# Shaping a minibinder against an SsuA/THI5-like protein

Our target is a bacterial SsuA/THI5-like domain-containing protein: MTRRQWLAGSALALALPTRPAWALETIRQGFQTNIWGMPTYYLLKSGLLEKRGIKFEEFAVPSGNLTMQQMVARQVDLGTYAGQSFIIGHDKGGLVAIAQIETVGKTAQVVTRKDLNLTKVSELKGGLKVANQTGSSVGNIFVDVIAPAAGLKKGDFQEVRMDVNNMVAAMAAKTVDAMVNVEPYNSIAVAEGIGTSIMDFSQVDKIPVFMAATPDFVDKSPETVIAYLKCWQEVARDFKDNPGKVADVIYAFFTSKGYAMSRERRRRFPPSPTGRKHCGRTCGRRRVREAARGRHCRA

Our starting minibinder has 75 residues: MSEYRIFETRVPIDSPVAEILAAMRELAREARASGLPFRGVRLFLNLSEEGIPRDPVSDEDGGEPYLVFIIEPRR

Modelled complex:
């Protein structure tokens, strides 16, 4: 840089008005269109980001593993997904957790057709058709943990691959006999007399959900990330102190997607913020610290 | 053999952004002064369990949520 260029640049910088507050980056925010993504949806509708000058774009997808894939591809900056996808997203895209925002094990359930009168997972034996979203955290827990614990071997049931948002219709049409699904779909099936919930996943896994970020976005604007995280403290207060307001926003989302929501269904699945304890299996402090610290910590 | 060290500090989430950034820069300066390679800074919000629960494993007495960040040495 020449002396003339330095002086001209300095004079222009000094002549400009006082430096504005730091410009925050626009967030490309991913979230799931099931109950697990609803704390994030609430954040986006709350006005909290706007109050802090944070602009955002929404990237709604049916499941967290799809959000994780969009983040690995750098199409999305921030997104939510469950702990199993955290390991994959870290390995494939260097994705890092910036918060644990909820535990969702109670929202994940095995729901069987009501007319079959099943009460146990072991009763899926005999080639019953089980709708499952392959590669999802819920789907993996069912195949790797729940089915084996119930004595089911590969081939004892027929896994029918489909997205979670299609499973209630398949149950109603009797093209599957059970579904491995999340809220609100479990409650819809039960309330409409289509299905019976025979267990929830909190019995085996609390299923922590993380807010993940690309490392590139965190490095580019830690200011934006910090301001964003401050909004999550306010979301947590609203979930605790204003659950009716939160429920109304979430209800409006599912109504806008064509789901009819009764007041009973709204009460059955009120928002479930992060629990007091992390899951005792693969979630909890260790997984969170490993995400924050990377793979290995040694002195 | 390379020596790894994890640098960690805790700042209340309610602190002004400038103070949180200053704590991050100070941690980075400390890590750089160690002479060890590092990859960068990790930001992590420890949220309360009752709306968002407090992290129960910290040895430090924490009445407030913390923004925990870690600088990992480069391998």
């Amino acid at each position: 840089m020449t002396r003339r260029q330095w002086l001209a640049g300095s004079a222009l910088a000094l002549a400009l008005p006082t430096r504005p507050a730091w410009a925050l980056e626009t967030i490309r925010q991913g979230f799931q269109t099931n109950i697990w993504g609803m704390p994030t949806y609430y954040l986006l509708k709350s006005g909290l980001l706007e109050k802090r000058g944070i602009k955002f774009e929404e990237f709604a997808v049916p499941s967290g593993n799809l959000t994780m894939q969009q983040m690995v591809a750098r199409q999305v900056d921030l997104g939510t997904y469950a702990g199993q996808s955290f390991i994959i997203g870290h390995d494939k895209g260097g994705l890092v957790a910036i918060a644990q925002i909820e535990t969702v094990g109670k929202t994940a359930q095995v729901v069987t057709r009501k007319d079959l009168n099943l009460t146990k997972v072991s009763e899926l034996k005999g080639g019953l058709k089980v709708a499952n979203q392959t590669g999802s955290s819920v789907g993996n827990i069912f195949v790797d943990v729940i089915a084996p614990a119930a004595g089911l071997k590969k081939g004892d049931f027929q896994e029918v691959r489909m997205d979670v948002n299609n499973m209630v219709a398949a149950m109603a049409a009797k093209t599957v006999d059970a579904m491995v699904n999340v809220e609100p779909y479990n409650s819809i099936a039960v309330a409409e007399g289509i299905g019976t919930s025979i267990m929830d996943f909190s019995q085996v896994d609390k299923i922590p959900v993380f807010m993940a970020a690309t490392p590139d976005f965190v490095d580019k604007s830690p200011e934006t990330v910090i301001a964003y995280l401050k909004c999550w403290q306010e979301v947590a207060r609203d979930f605790k102190d204003n659950p009716g307001k939160v429920a109304d926003v979430i209800y409006a989302f599912f109504t806008s997607k064509g789901y009819a929501m009764s007041r009973e269904r709204r009460r059955r699945f009120p928002p479930s913020p992060t629990g007091r304890k992390h899951c005792g299996r693969t979630c909890g402090r260790r997984r969170v610290r490993e995400a924050a610290r990377g793979r290995h910590c040694r002195a | 053999m390379s020596e790894y060290r994890i640098f960690e500090t805790r700042v209340p989430i309610d602190s002004p952004v400038a103070e949180i950034l200053a704590a991050m820069r100070e941690l980075a300066r400390e890590a750089r002064a160690s002479g060890l390679p590092f990859r960068g800074v990790r930001l992590f919000l420890n949220l309360s369990e009752e709306g968002i629960p407090r992290d129960p494993v910290s040895d430090e007495d924490g009445g407030e949520p913390y923004l925990v960040f870690i600088i990992e040495p480069r391998r």

The site combines a target strand around I98, a helix running from P222 past A236, and a helical stretch around V288. The binder lays its second strand alongside the target strand and rests its first helix against target P222, E223 and I226. Every structure and binding effect here comes from computation, with nothing measured at the bench.

Each step mutates the best design so far, which we call the parent. Residues belong to the binder unless I assign them to the target.

## The first helix and nearby loops

Step 1, V17E+E50D, is predicted to bind far more tightly. In the first helix, V17 only grazes the target, whereas E17 rests against target K230. Loop residue E50 has no lasting partner, but the shorter D50 forms a salt bridge with target K206. The binder shifts, and R42 also pairs with target D219. Better charge matching plausibly helps, though we cannot divide the credit. Both mutations carry forward.

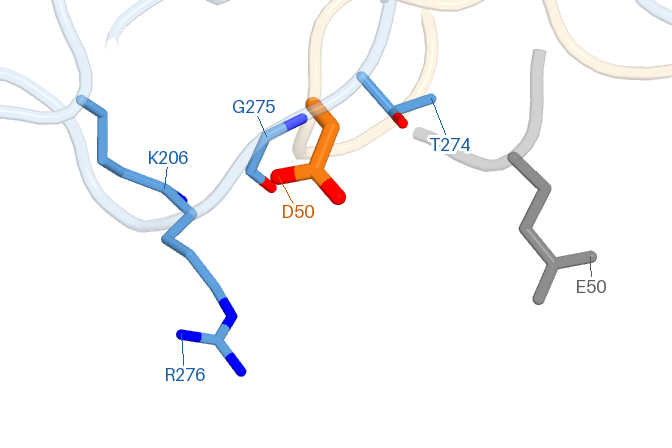
E50D, with the old binder overlaid on the new pose, the old side chain gray, the new one orange, and target K206, T274, G275 and R276 blue. In every panel, a dashed line is a polar contact in that particular model; the text counts only contacts that most of the models share.

Step 2 makes D14E+L21K, which is expected to enhance affinity. Loop residue 14 trades a hydrogen bond to target Q233 for a salt bridge with target R237, perhaps through glutamate's longer reach. On the helix, K21 gives up leucine's contact with target I226 but stays against target E223, a suitable neighbor for a positive charge. This becomes the parent.

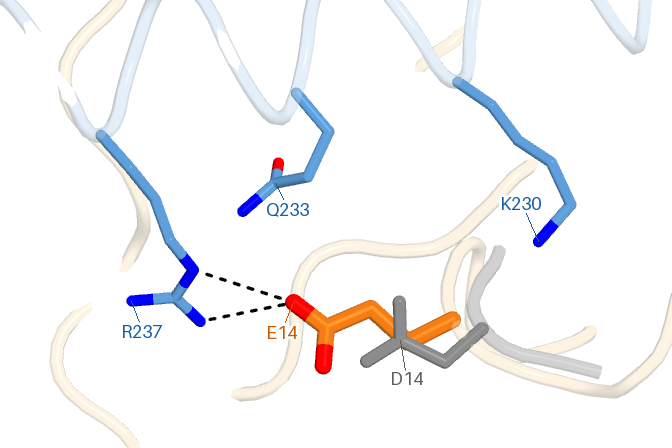
D14E beside target K230, Q233 and R237.

In step 3, I13Y+E60Q gives a far poorer predicted binder. Loop residue I13 nestles against target L229, K230 and Q233, while E60 has no regular partner. Tyrosine may be too bulky here, but the variant cannot be placed reliably, so that remains a guess. We keep the parent.

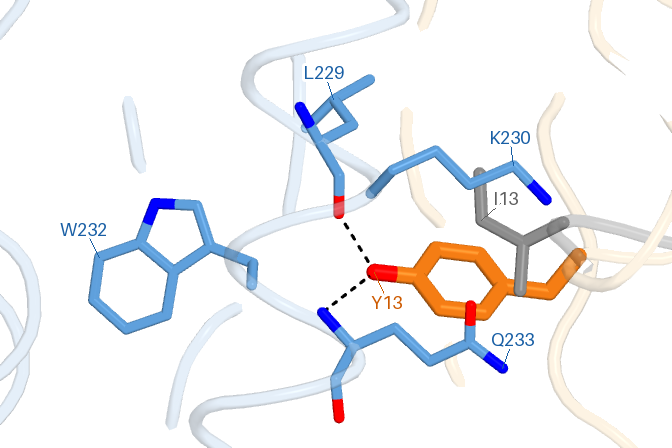
I13Y with target L229, K230, W232 and Q233.

Step 4, D55E+L67I, yields a better predicted binder. On the third strand, L67 only skims the target helix, whereas I67 settles against target L229. Loop residue 55 goes from no stable contact to brushing target G275. As the binder shifts, I52 gains contact with target I101 and A236, so snugger hydrophobic packing is a reasonable explanation. Both mutations join the parent.

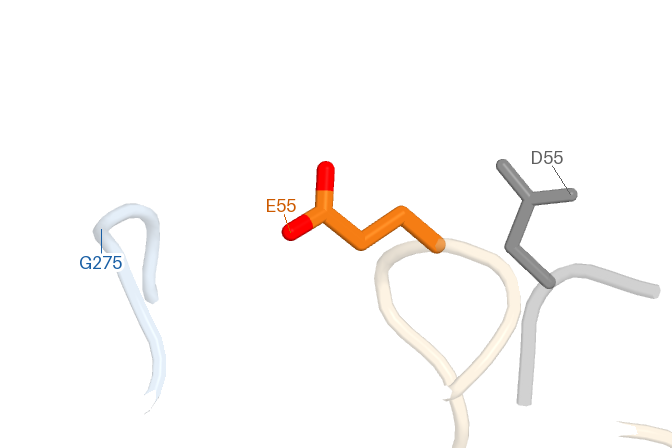
D55E near target G275, with the old binder overlaid on the new pose.

With E49I+E60W, step 5 is expected to reduce affinity sharply. Loop residue E49 touches target K277 and makes a backbone hydrogen bond to target Q100. I49 instead moves to target I101, W232, A236 and F239, largely the patch I52 occupies in the parent, and I52 loses its packing against target I101. W60 loses glutamate's faint contacts. The new packing may simply displace a better arrangement, and neither mutation stays.

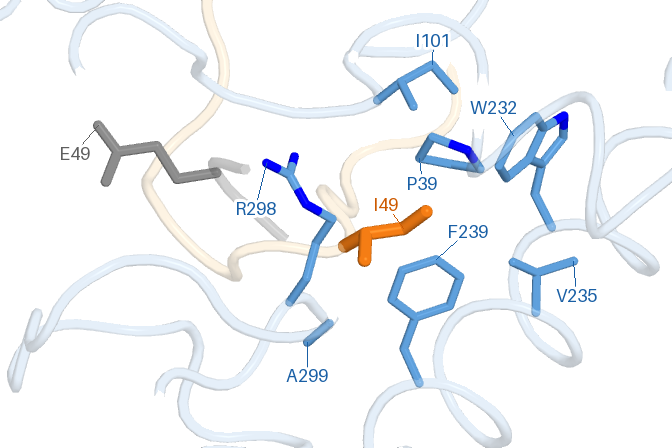
E49I among target P39, I101, W232 and F239, with the old binder overlaid on the new pose.

## The helix face and the interface rim

Step 6, M24L+R32E, is predicted to bind more weakly. M24 lies across target P222 and I226, but leucine hardly reaches the proline. Position 32, farther along the binder helix, stays clear of the target in both forms. Losing methionine's reach is the likelier cost, and the parent stands.

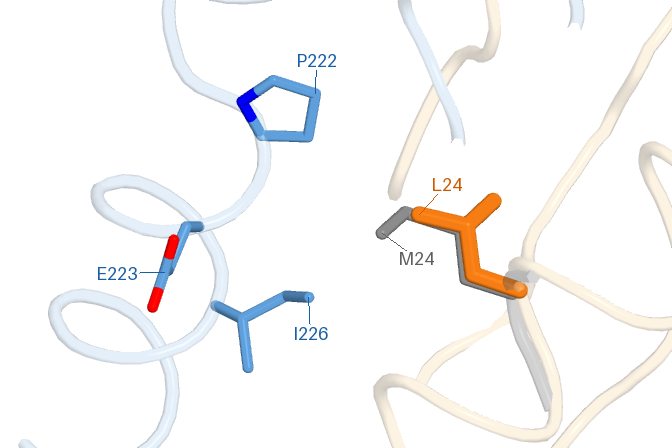
M24L facing target P222, E223 and I226.

Step 7 combines R32E+P53D and produces a much poorer predicted binder. Neither position holds a steady contact before or after. Elsewhere, E14 loses its hydrogen bond to target Q233 and M24 leaves target I226, while R25 gains a salt bridge with target E223. Proline may brace its loop, but the contacts do not explain so large a loss. We drop the pair.

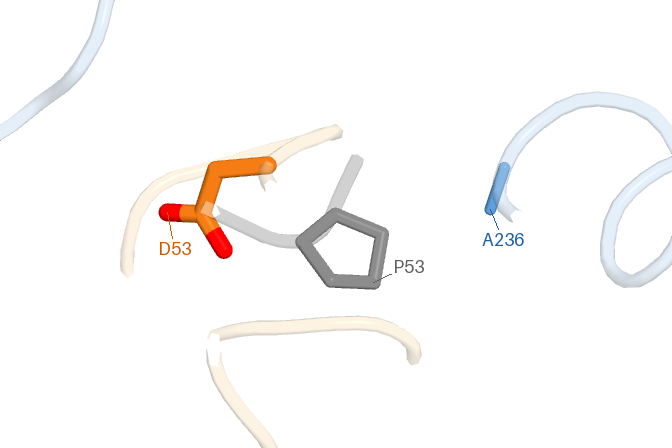
P53D near target A236.

For step 8, R32E+G62L leaves predicted affinity about the same. E32 still touches nothing. Loop residue 62, previously unengaged, now leans on target K240, which also pairs with D59. Added contacts therefore need not bring a net gain. R32E may be harmless, or the two mutations may offset each other. The parent is unchanged.

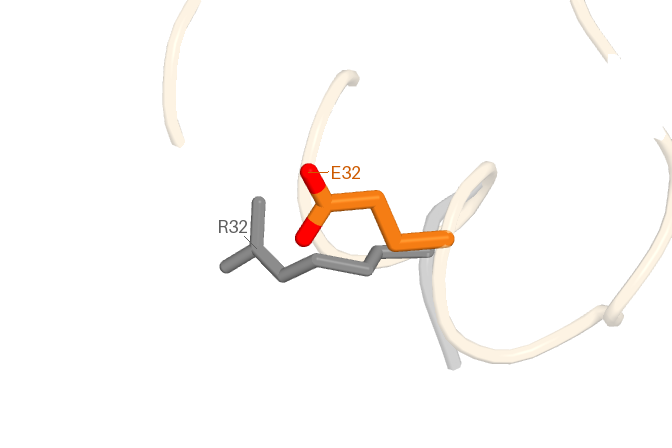
R32E, with no target residue near enough to draw.

Step 9, I13D+M24L, is expected to reduce affinity greatly. In the parent, both positions press on the target helix, and the variant has no trustworthy pose. Since M24L appeared in a milder loss earlier, I suspect the charged aspartate adds damage by removing isoleucine's packing against target K230 and Q233. Both mutations are discarded.

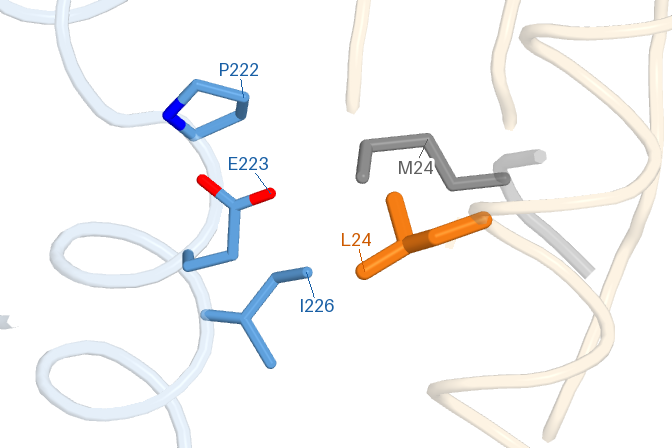
M24L by target P222, E223 and I226, with the variant overlaid on the parent's pose.

In step 10, I20E+G51N is predicted to bind far more weakly. I20 covers target I226, and loop residue G51 sits lightly against target Q100, I101 and E102. A charge on that hydrophobic patch could be costly, as could a side chain in place of glycine. The model finds no dependable placement to tell us which, and we stay with the parent.

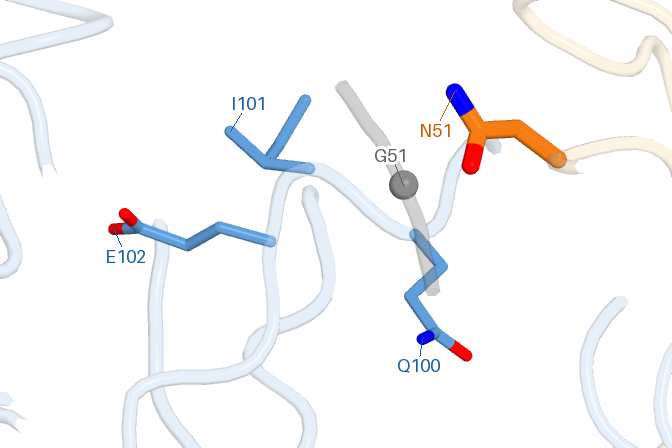
G51N alongside target Q100, I101 and E102, with the variant overlaid on the parent's pose.

## The second strand and the long loop

Step 11 introduces E49G+R54P, a far poorer predicted binder. The parent's E49 contacts target Q100 and K277, and R54 lies against target S272 and P273. Glycine loosens a backbone and proline restricts it, so the loop may change shape, although the variant's pose is too uncertain to show this. Neither is kept.

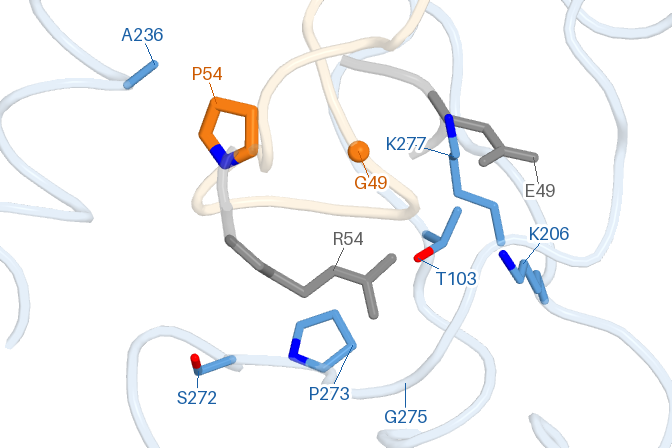
E49G+R54P with target T103, K206, S272, P273 and K277, the variant overlaid on the parent's pose.

Step 12, F44Y+E49Y, is expected to reduce affinity steeply. On the second strand, F44 fills a largely nonpolar pocket that includes target A97, I98, A99, F210, V288 and A291. Tyrosine's hydroxyl may lack a partner there. But E49 changes too, and no reliable complex emerges, so the cause stays open. The parent remains.

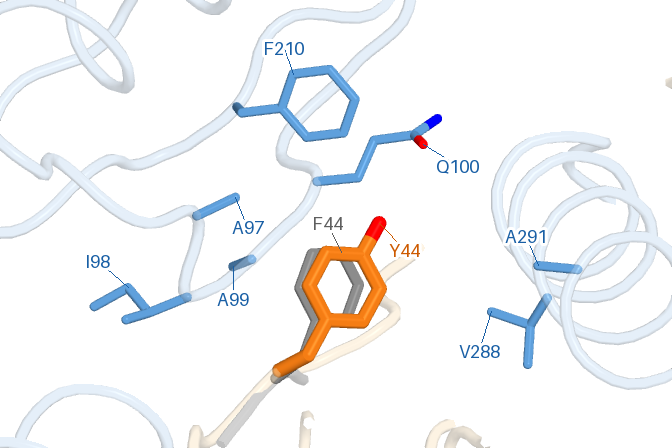
F44Y amid target A97, I98, A99, F210, V288 and A291.

At step 13, E17L+D50T is predicted to bind more weakly. In this parent, E17 forms a salt bridge with target R52 and touches target K230; leucine exchanges both for target I226. T50 keeps aspartate's backbone hydrogen bond with target T103 and adds one to target Q100. Removing two acids near positive target residues may outweigh these additions, and we pass over the pair.

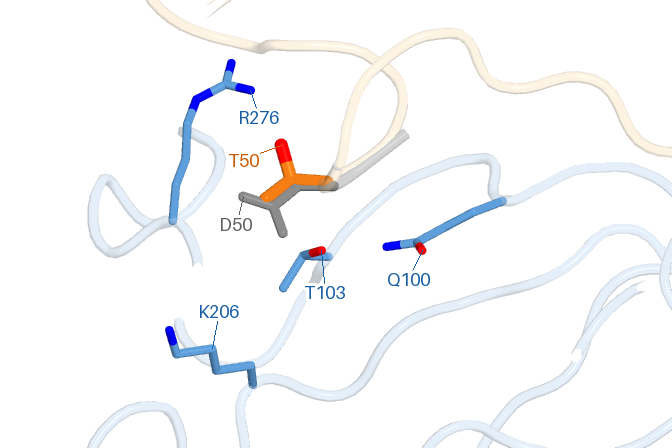
D50T with target Q100, T103, K206 and R276.

From F44Y+L47I, step 14 gets a much poorer predicted binder. In the parent, F44 occupies its pocket and loop residue L47 touches target A236; the variant cannot be positioned with confidence. Two large losses now share F44Y, which casts suspicion on the hydroxyl without isolating it. We retain the parent.

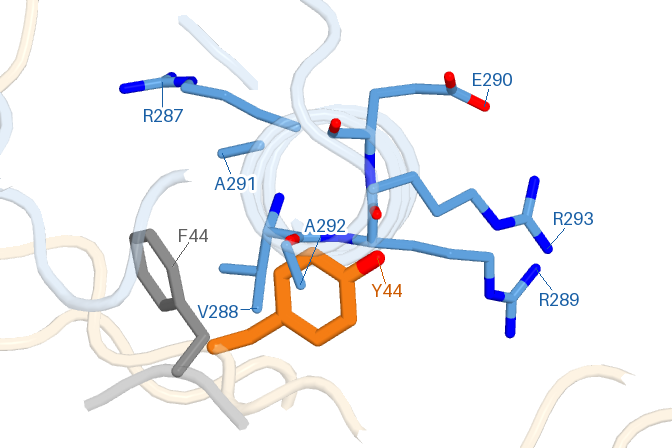
F44Y against target R287 through R293, with the variant overlaid on the parent's pose.

Step 15, R54T+E60Y, is predicted to bind much more weakly. T54 gives up arginine's contacts with target S272 and P273 and only grazes target E102 and F269. Y60 finds target K240, whereas E60 hovers near target R281 and R285. Lost reach at 54 or lost charge attraction at 60 could be responsible. Neither mutation carries forward.

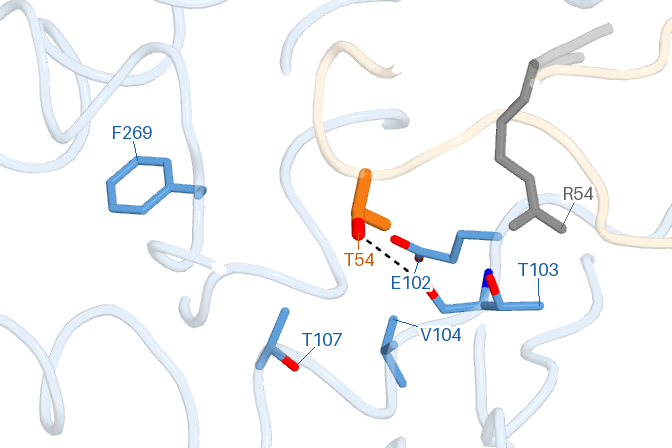
R54T near target E102, T103 and F269, with the old binder overlaid on the new pose.

In step 16, F44V+R54I is expected to reduce affinity by a wide margin. Valine probably underfills the phenylalanine's pocket, and isoleucine may not reach target S272 and P273 as arginine does. Without a credible pose, both ideas are conjecture. The parent stays.

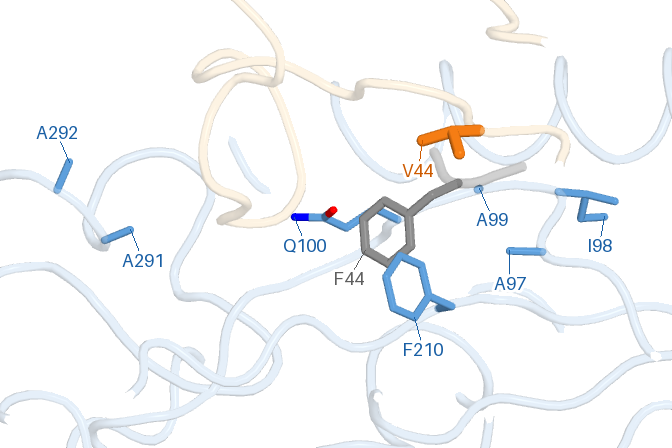
F44V with target A97, I98, A99, F210, A291 and A292.

## The whole interface

The best design comes from step 4. It carries D14E+V17E+L21K+E50D+D55E+L67I, has a confidently modelled interface, and is predicted to bind far more tightly than the start.

Here is its sequence: MSEYRIFETRVPIESPEAEIKAAMRELAREARASGLPFRGVRLFLNLSEDGIPREPVSDEDGGEPYIVFIIEPRR

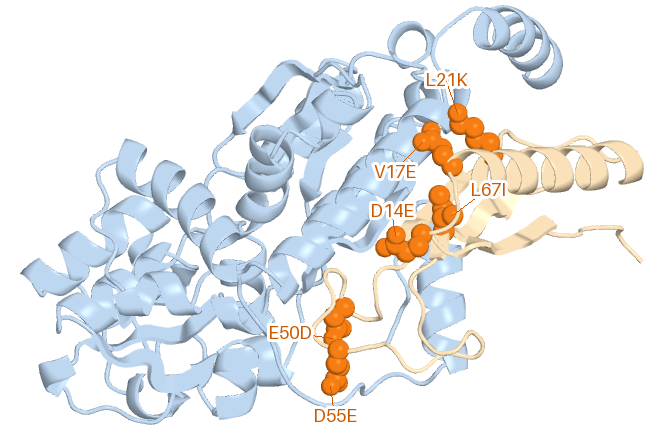
The final complex, with the target pale blue, the binder pale orange, and side chains that differ from the start as orange spheres.

So what does this target want? The predictions favor phenylalanine at 44, in the pocket between the target strand and target V288, with the backbones of L45, D50 and I52 bonded to target I98, T103 and I101. Along the target helix, they favor hydrophobic side chains: isoleucine at 13, 20 and 67, and methionine at 24.

Around that core, they favor complementary charges, with E14 at target R237, E17 at target R52, K21 beside target E223 and R42 at target D219. In the long loop, they favor keeping E49, G51, P53 and R54.

They disfavor tyrosine or valine at 44, tyrosine or aspartate at 13, an acid at 20, and aromatic residues at 60. Because every mutation came with a partner, each of these single-position preferences is an inference.